# Designing an acidic helix for a basic protein surface

A protein surface crowded with arginine and lysine poses an awkward problem for a binder. Acidic side chains are the obvious partners, but each must reach its own basic group, and the long arginine and lysine side chains also carry stretches of hydrocarbon that charge alone does not cover. The site here adds a glycine-containing turn, where the target's backbone lies open to hydrogen bonding, and a few prolines that offer small nonpolar patches.

The target is a DUF448 domain-containing protein from Syntrophomonadaceae, and the binder is an 88-residue minibinder built from three helices. Everything said here about structure or binding comes from computer models, not from experiments, so each effect is a prediction.

Target sequence: MNMARMRKLPLRMCVGCREMKIKKELIRIVRSPDGQIVVDSTGKKAGRGAYICPDLQCFNKAVKSKSIHKALEHDIPAEVLAAIEAKIAGMNS

Starting binder sequence: DNYEDLSEEEIEEFEDNMDDIGDDLFDIIRKARKNGKSVKDISREQLVSVARRFLKKHLHRNLKSPKEQRRAIRLILDYMLEVIEEYQ

A model of the two together, with the target as the first chain:
């Protein structure tokens, strides 16, 4: 096995279940340098990122434990939490 | 065009890990604004340091010559300047 090839599919940790997952399969929440917090569907938006499975159990766990808040070092606006929940619902319908 | 000098694998590695560049820039841009400075006052040395770290971490294994490495640094710097311009 070639160690360089192990990074072909980038992995990030879900802040809900704390398992390493393929980055593209996660929802990314980003805090931009201007302090705005948004869901980043591109994976390319500059800022501090937090990642979560598109799964309401992981989302609810992350909210309850304040894991998104800790990862972004900021309180998460209610409208952003609602946007994450809506995105999960849209991806699972 | 931006990608003509990079292999498909190099483009994938760059795009797959662009979030690392943005994370490093997050603290740099916020610190500049906190101190009342323009993002244009961010030193070239800081930006080169971020670009070199990204290259070493994600691209170095695929770039054998100094010429190839300089091309990758320029691509990373161009992206970083786009980000900085967005947050002026």
């Amino acid at each position: 096995m070639n160690m360089a090839r192990m990074r072909k599919l980038p992995l990030r940790m879900c802040v809900g279940c704390r398992e390493m997952k393929i980055k593209k399969e996660l929802i990314r929440i980003v805090r931009s340098p201007d302090g705005q917090i948004v869901v980043d569907s591109t994976g390319k938006k500059a800022g501090r990122g937090a990642y979560i499975c598109p799964d309401l159990q992981c989302f609810n766990k992350a909210v309850k434990s304040k894991s998104i808040h800790k990862a972004l070092e900021h309180d998460i606006p209610a409208e952003v939490l609602a946007a994450i929940e809506a995105k999960i619902a849209g991806m699972n319908s | 065009d931006n990608y003509e000098d990079l292999s498909e694998e190099e483009i994938e590695e760059f795009e797959d890990n662009m979030d690392d560049i943005g994370d490093d820039l997050f603290d740099i841009i916020r610190k500049a604004r906190k101190n009342g400075k323009s993002v244009k006052d961010i030193s070239r040395e800081q930006l080169v340091s971020v670009a070199r770290r990204f290259l070493k971490k994600h691209l170095h294994r695929n770039l054998k010559s100094p010429k190839e490495q300089r091309r990758a640094i320029r691509l990373i710097l161009d992206y970083m300047l786009e980000v900085i311009e967005e947050y002026q």

In the starting model, the binder's first helix does most of the work. Its Asp19 forms salt bridges with the target's Arg12 and Lys23, while Asp23 and Asp27 pair with the target's Arg48. Binder Phe26 lies over Arg31, Ser32, Pro33, Gly47 and Arg48 of the target. From the third helix, Val83 touches target Ala46 and Tyr87 covers Ser32, Pro33 and Asp34. This design is the first baseline.

## The first helix over the basic strands

What happens if Asp19, in the middle of the first helix, becomes leucine (D19L)? Predicted affinity falls steeply, and the baseline stays. Asp19 bridges Arg12 and Lys23 on the target and hydrogen-bonds to Tyr51. With leucine there, the model no longer settles on a reliable binding arrangement, so there are no new contacts to read. A likely reason is that leucine has no charge to offer two basic partners.

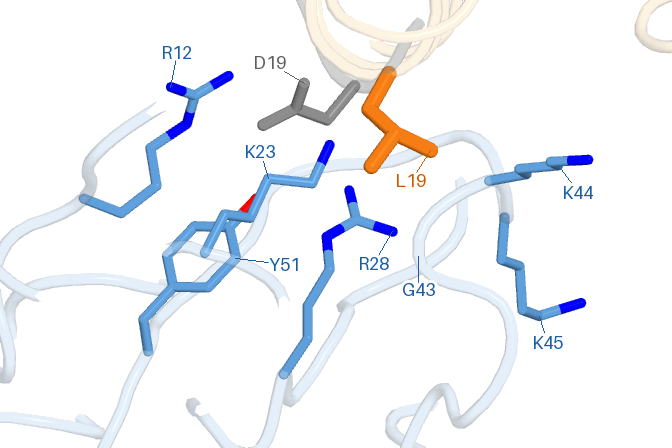
D19L laid onto the earlier design's pose, with the old side chain in gray, the new one in orange and target residues including Arg12, Lys23 and Tyr51 in blue. Dashes in these pictures mark polar contacts in a single prediction; the discussion ignores those that don't recur across predictions.

Can the helices take slightly more bulk where they meet the glycine turn, with G22A on helix 1 and V83I on helix 3? Predicted affinity drops a long way, and the baseline is kept. Gly22 shares a backbone-to-backbone hydrogen bond with the target's Gly47, and Val83 rests on Ala46. The variant has no trustworthy pose. Both changes add size, so crowding is a plausible cause, but nothing here separates one from the other.

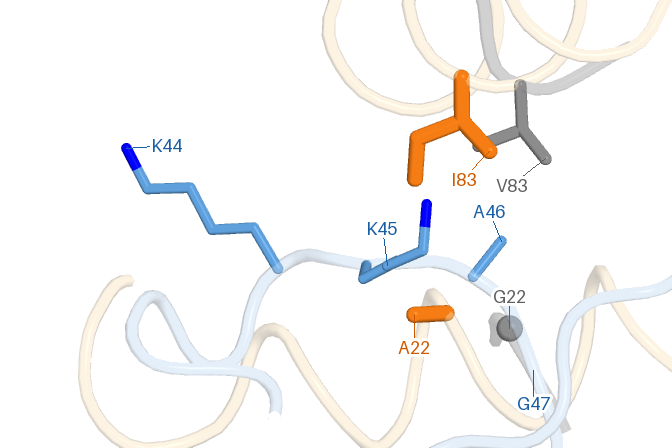
G22A and V83I beside the target's Lys44, Lys45, Ala46 and Gly47.

What does D20L do, swapping an acid for a nonpolar side chain one residue along from Asp19? Predicted affinity rises, and this variant becomes the new baseline. Asp20 makes only marginal contact with the target's Arg12, whereas Leu20 lies firmly against it. Nearby, the backbone of Asp16 gains a hydrogen bond to Arg12 as Asn17 loses its own. Leucine probably suits the hydrocarbon part of the arginine, while neighboring Asp19 still supplies the charge.

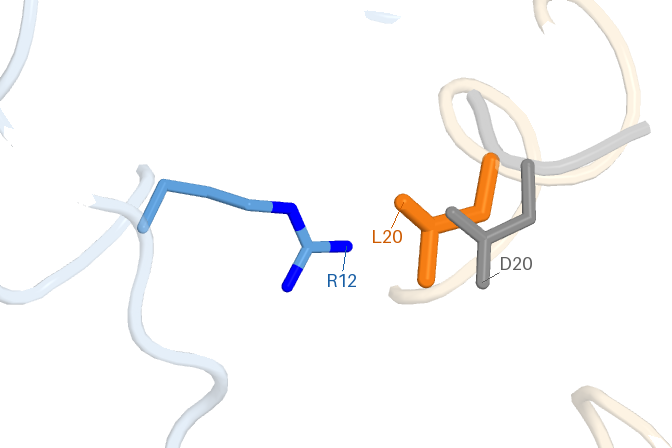
D20L next to the target's Arg12.

How does the helix respond when two acids change together, Asp19 to arginine and Asp27 to asparagine (D19R, D27N)? Predicted affinity falls heavily, so the D20L design remains the baseline. Asp19 had been bridging target Arg12 and Lys23, and Asp27 had been bridging Arg48. No dependable pose emerges for the pair. Arginine at 19 would set positive charge against positive charge, which probably hurts, though this variant cannot divide the loss between the two changes.

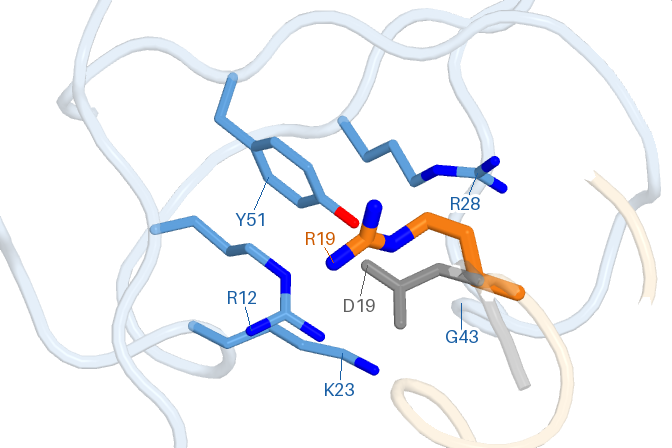
D19R laid onto the earlier design's pose, near the target's Arg12, Lys23, Arg28, Gly43 and Tyr51.

## The binder's first residue and the Arg48 edge

Does the charge on the binder's very first residue matter, as tested by D1Q? Predicted affinity stays about the same, and the baseline does not move. Asp1 sits in a loop with no lasting contact to the target, and Gln1 makes none either. Losing a negative charge this far from the partner seems to cost little.

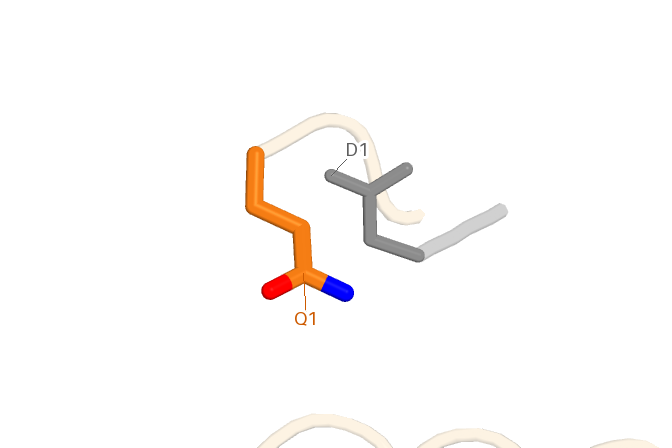
D1Q with the old binder laid onto the new pose, where no target residue is close enough to be drawn.

What if Asp27 alone becomes asparagine (D27N), keeping its size but giving up its charge? Predicted affinity falls, and the baseline holds. The salt bridge from Asp27 to the target's Arg48 becomes a hydrogen bond from Asn27 to the same arginine. Nearby, the side chain of Asp23 also loses its hydrogen bond to the backbone of Gly49. The likely lesson is that a neutral amide is a weaker partner for arginine than a carboxylate. The drop is milder than the one seen when D19R came along too, which hints that position 19 contributed to that larger loss.

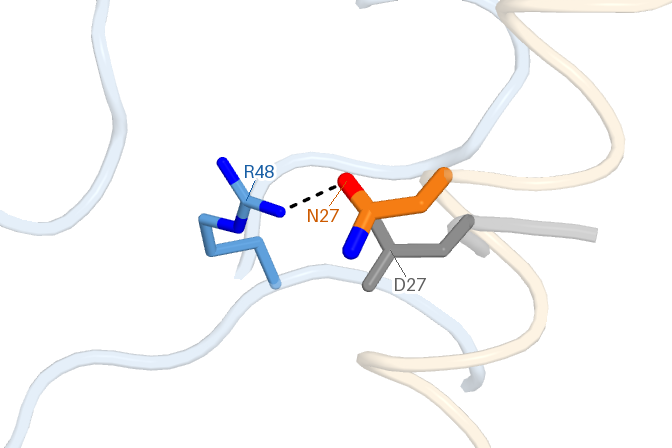
D27N facing the target's Arg48.

## The loop between helices 2 and 3, and the binder's leading end

Can a change in the loop joining helices 2 and 3 be felt at the interface, as L63N asks? Predicted affinity rises, and L63N joins D20L in the baseline. Neither Leu63 nor Asn63 holds a steady contact with the target. The one recorded gain is elsewhere, where the backbone of Asp23 picks up a hydrogen bond to target Arg48. The contacts do not show how a loop residue would bring that about, so the cause stays open.

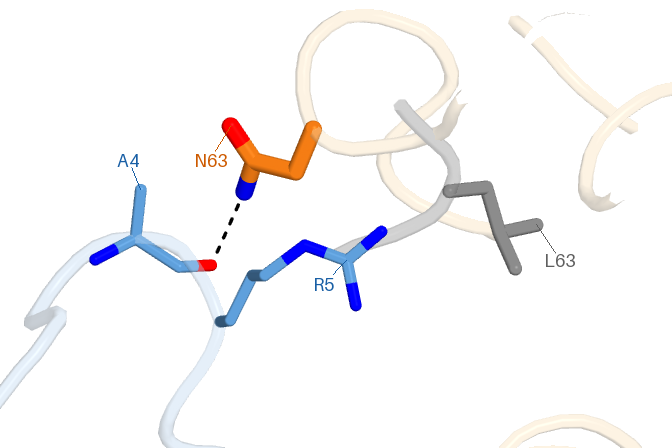
L63N with the old binder laid onto the new pose, near the target's Ala4 and Arg5.

What do two changes at the binder's leading end do together, D1Q with D5E? Predicted affinity is essentially unchanged, and the baseline stays put. Neither position touches the target steadily before or after. One change removes a charge and the other merely lengthens an acidic side chain, and with no partner in reach neither seems to matter.

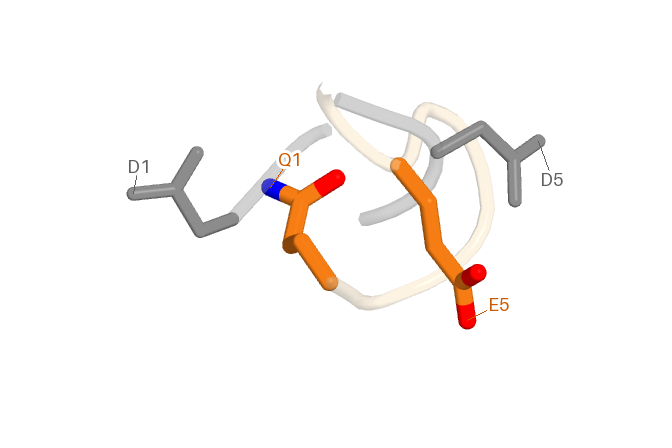
D1Q and D5E with the old binder laid onto the new pose, where no target residue is close enough to be drawn.

## Asp23 at the glycine turn

Would a longer acid serve as well at position 23 (D23E)? Predicted affinity falls, and the baseline is retained. Asp23 does several jobs at once: its side chain bridges target Arg48 and hydrogen-bonds to the backbone of Gly49, while its own backbone bonds to Gly47 and Arg48. Glu23 keeps the contact and salt bridge with Arg48 but loses the rest. The charge is the same, so the extra length is the probable culprit.

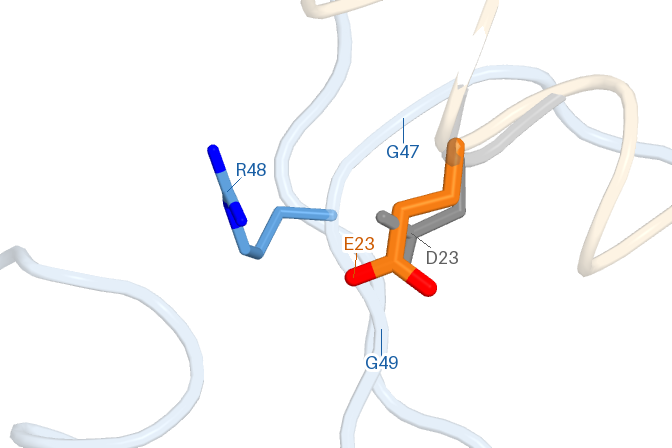
D23E at the target's Gly47, Arg48 and Gly49.

Does D23E fare differently alongside E68Q on the third helix? Predicted affinity again falls, and the baseline survives. This time Glu23 keeps its hydrogen bond to the backbone of Gly49 and gives up Arg48 instead. Binder Gly22 also loses its backbone bond to Gly47, Phe26 its contact with Arg31, and Tyr87 its contact with Ser32. Residue 68 has no steady target contact in either form, and its share of the result cannot be isolated.

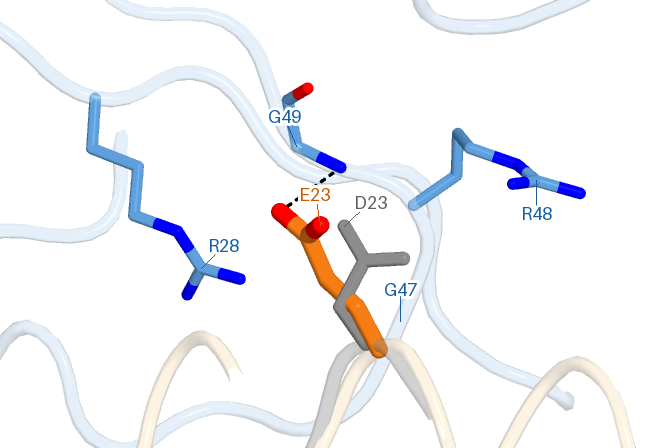
D23E, from the variant that also carries E68Q, near the target's Arg28, Gly47, Arg48 and Gly49.

## Behind the interface

What if Leu59, on the second helix and away from the target, becomes glutamate (L59E)? Predicted affinity falls steeply, and the baseline is unchanged. Leu59 makes no steady target contact, so no lost interaction accounts for this, and the variant yields no pose worth trusting. One inference is that the leucine helps hold the binder's helices together, a role a charged side chain would fill badly.

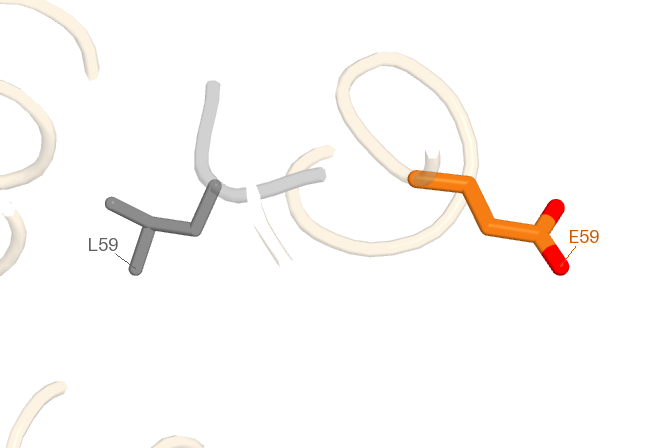
L59E laid onto the earlier design's pose, with no target residue close enough to be drawn.

Is there anything to gain from D1Q combined with E8K, which reverses a charge early in helix 1? Predicted affinity barely moves, and the baseline carries on. Residues 1 and 8 both lack steady target contacts, before and after. Even a swap from negative to positive appears tolerable where the target is out of reach.

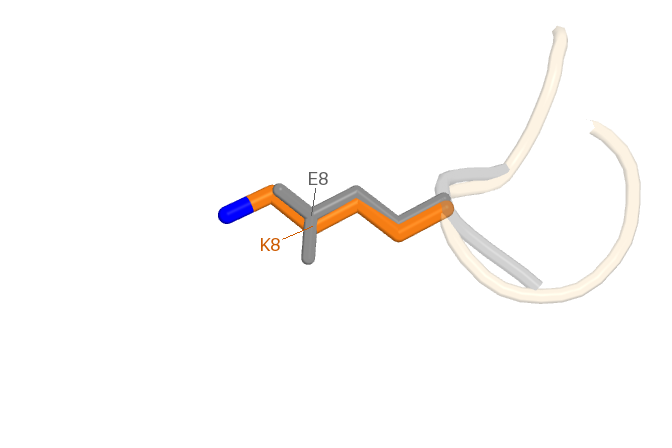
E8K, from the variant that also carries D1Q, where no target residue is close enough to be drawn.

How does the loop between helices 2 and 3 take K64M, a charged residue replaced by a nonpolar one? Predicted affinity falls, and the baseline remains. Residue 64 has no steady target contact in either form. Elsewhere, Tyr79 gains a hydrogen bond to the backbone of target Ala46, but the backbones of Asp16 and Asp23 lose theirs to Arg12 and Arg48. Those losses fit the decline, though nothing shows how residue 64 would cause them.

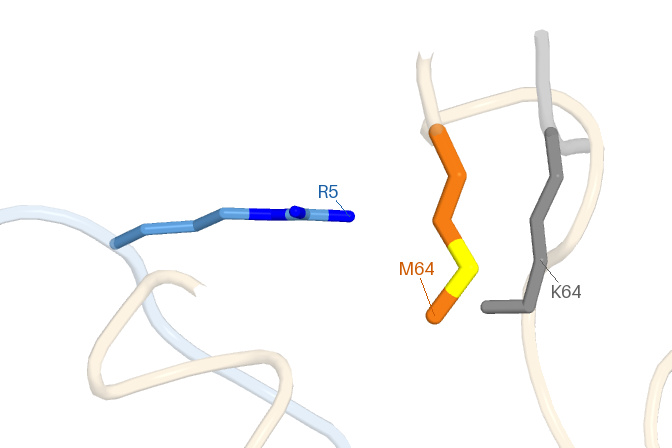
K64M near the target's Arg5.

## The first helix and the Glu73 corner

What follows from D1Q paired with E13M, which puts a nonpolar side chain on helix 1? Predicted affinity rises, and both changes enter the baseline. Neither residue contacts the target steadily, yet the whole pose shifts. Asn17 regains its hydrogen bond to target Arg12, and Phe26 and Arg30 now rest against target Glu73. In exchange, the backbones of Gly22 and Asp23 release Gly47, and that of Asp23 releases Arg48. D1Q made little difference on an earlier baseline, which points toward E13M, but E13M is never tested alone.

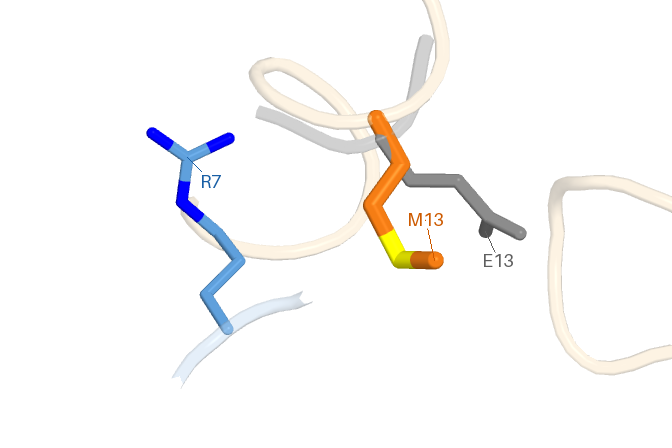
E13M, from the variant that also carries D1Q, near the target's Arg7.

In this shifted pose, is there now room for glutamate at position 23 (D23E)? Predicted affinity falls steeply, and the baseline stands. Asp23 had been holding both Arg48 and the backbone of Gly49, and Glu23 keeps only the latter. Phe26 moves back over Ser32, Pro33 and Gly47, while it and Arg30 leave Glu73. Asn17 loses Arg12 as well. As before, the longer acid seems unable to do both of aspartate's side-chain jobs.

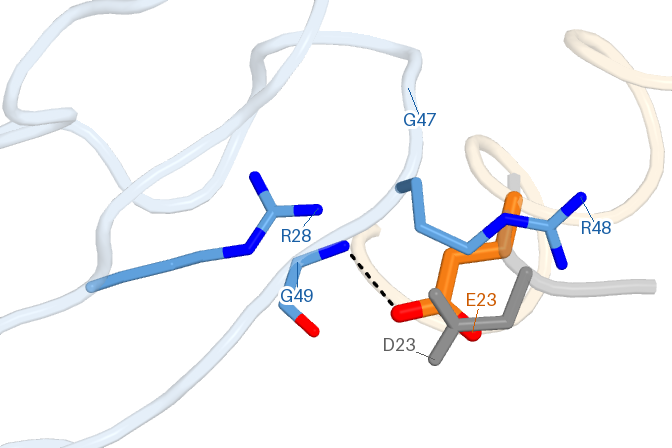
D23E in the shifted pose, near the target's Arg28, Gly47, Arg48 and Gly49.

Does the new baseline tolerate L59E on the second helix? Predicted affinity plunges, and the baseline is kept. There is still no target contact to lose at Leu59 and still no reliable pose for the variant. That again fits a supporting role inside the binder, although the contacts cannot confirm it.

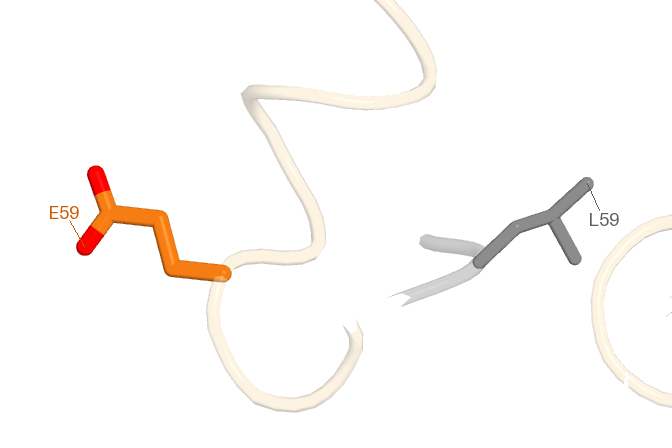
L59E laid onto the current baseline's pose, with no target residue close enough to be drawn.

Can Asn17 be lengthened to glutamine (N17Q), with the same amide on a longer arm? Predicted affinity falls by a large margin, and the baseline is untouched. Gln17 still hydrogen-bonds to target Arg12, so the damage appears elsewhere. Asp19 loses its contact with Lys23 while keeping its salt bridges, Asp23 lets go of the Gly49 backbone, and Phe26 leaves Glu73 for Ser32 and Pro33. The added length may push the helix out of its preferred position.

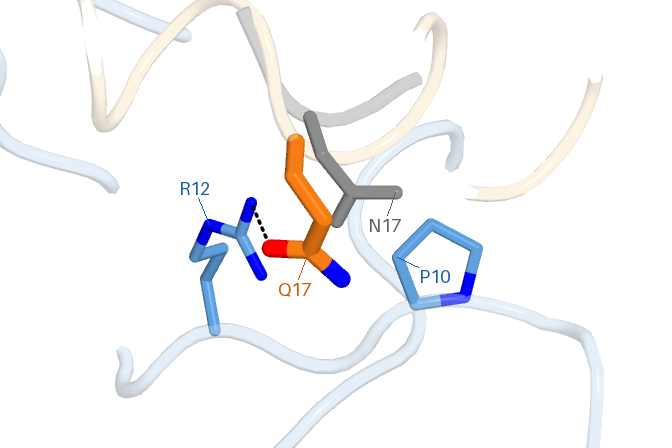
N17Q near the target's Pro10 and Arg12.

## The finished interface

The best design carries D1Q, E13M, D20L and L63N, and its predicted affinity is far above that of the starting binder. Its modelled interface is a confident one.

Final binder sequence: QNYEDLSEEEIEMFEDNMDLIGDDLFDIIRKARKNGKSVKDISREQLVSVARRFLKKHLHRNNKSPKEQRRAIRLILDYMLEVIEEYQ

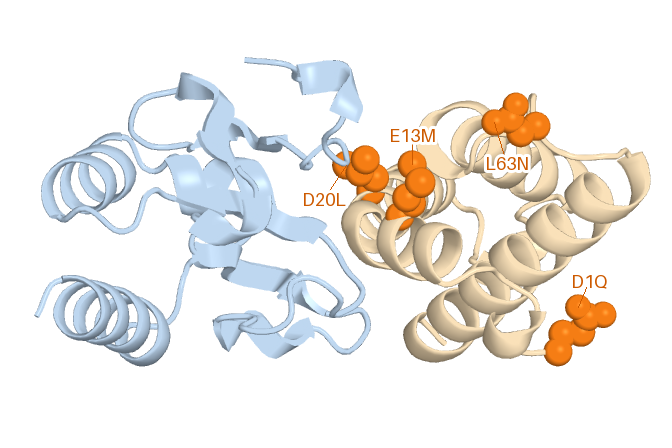
The whole final complex, with the target in pale blue, the binder in pale orange and the side chains that differ from the start as orange spheres.

## What this target wants from a binder

The predictions favor a first helix whose acids are placed one by one, not simply added in number. Position 19 wants aspartate, which answers Arg12, Lys23 and Tyr51 together. Leucine there is heavily penalized, and arginine fares no better, though it was tried only alongside D27N. Position 27 also wants a carboxylate, since the neutral amide pairs less well with Arg48.

Length matters as much as charge. Position 23 favors aspartate, which can hold Arg48 and the Gly49 backbone at once, and in every variant tried glutamate keeps just one of them. Position 17 favors asparagine over glutamine, even though both reach Arg12.

Not every spot near a basic residue needs an acid. At position 20, leucine against Arg12 is predicted to beat aspartate. At the far corner, Phe26 and Arg30 meet Glu73 in the best model, with Arg30 forming a salt bridge. That contact appears in the favored pose and vanishes in two poor variants, but neither residue was itself varied.

Residues that never touch the target still count. The predictions favor keeping Leu59 and Lys64, and they prefer asparagine to leucine at 63 for reasons the contacts do not reveal. Methionine at 13 looks helpful, with the caveat that it arrived with D1Q. Extra bulk at 22 and 83 is best avoided as a pair, since the two were never separated. The leading end, at positions 1, 5 and 8, appears free to vary.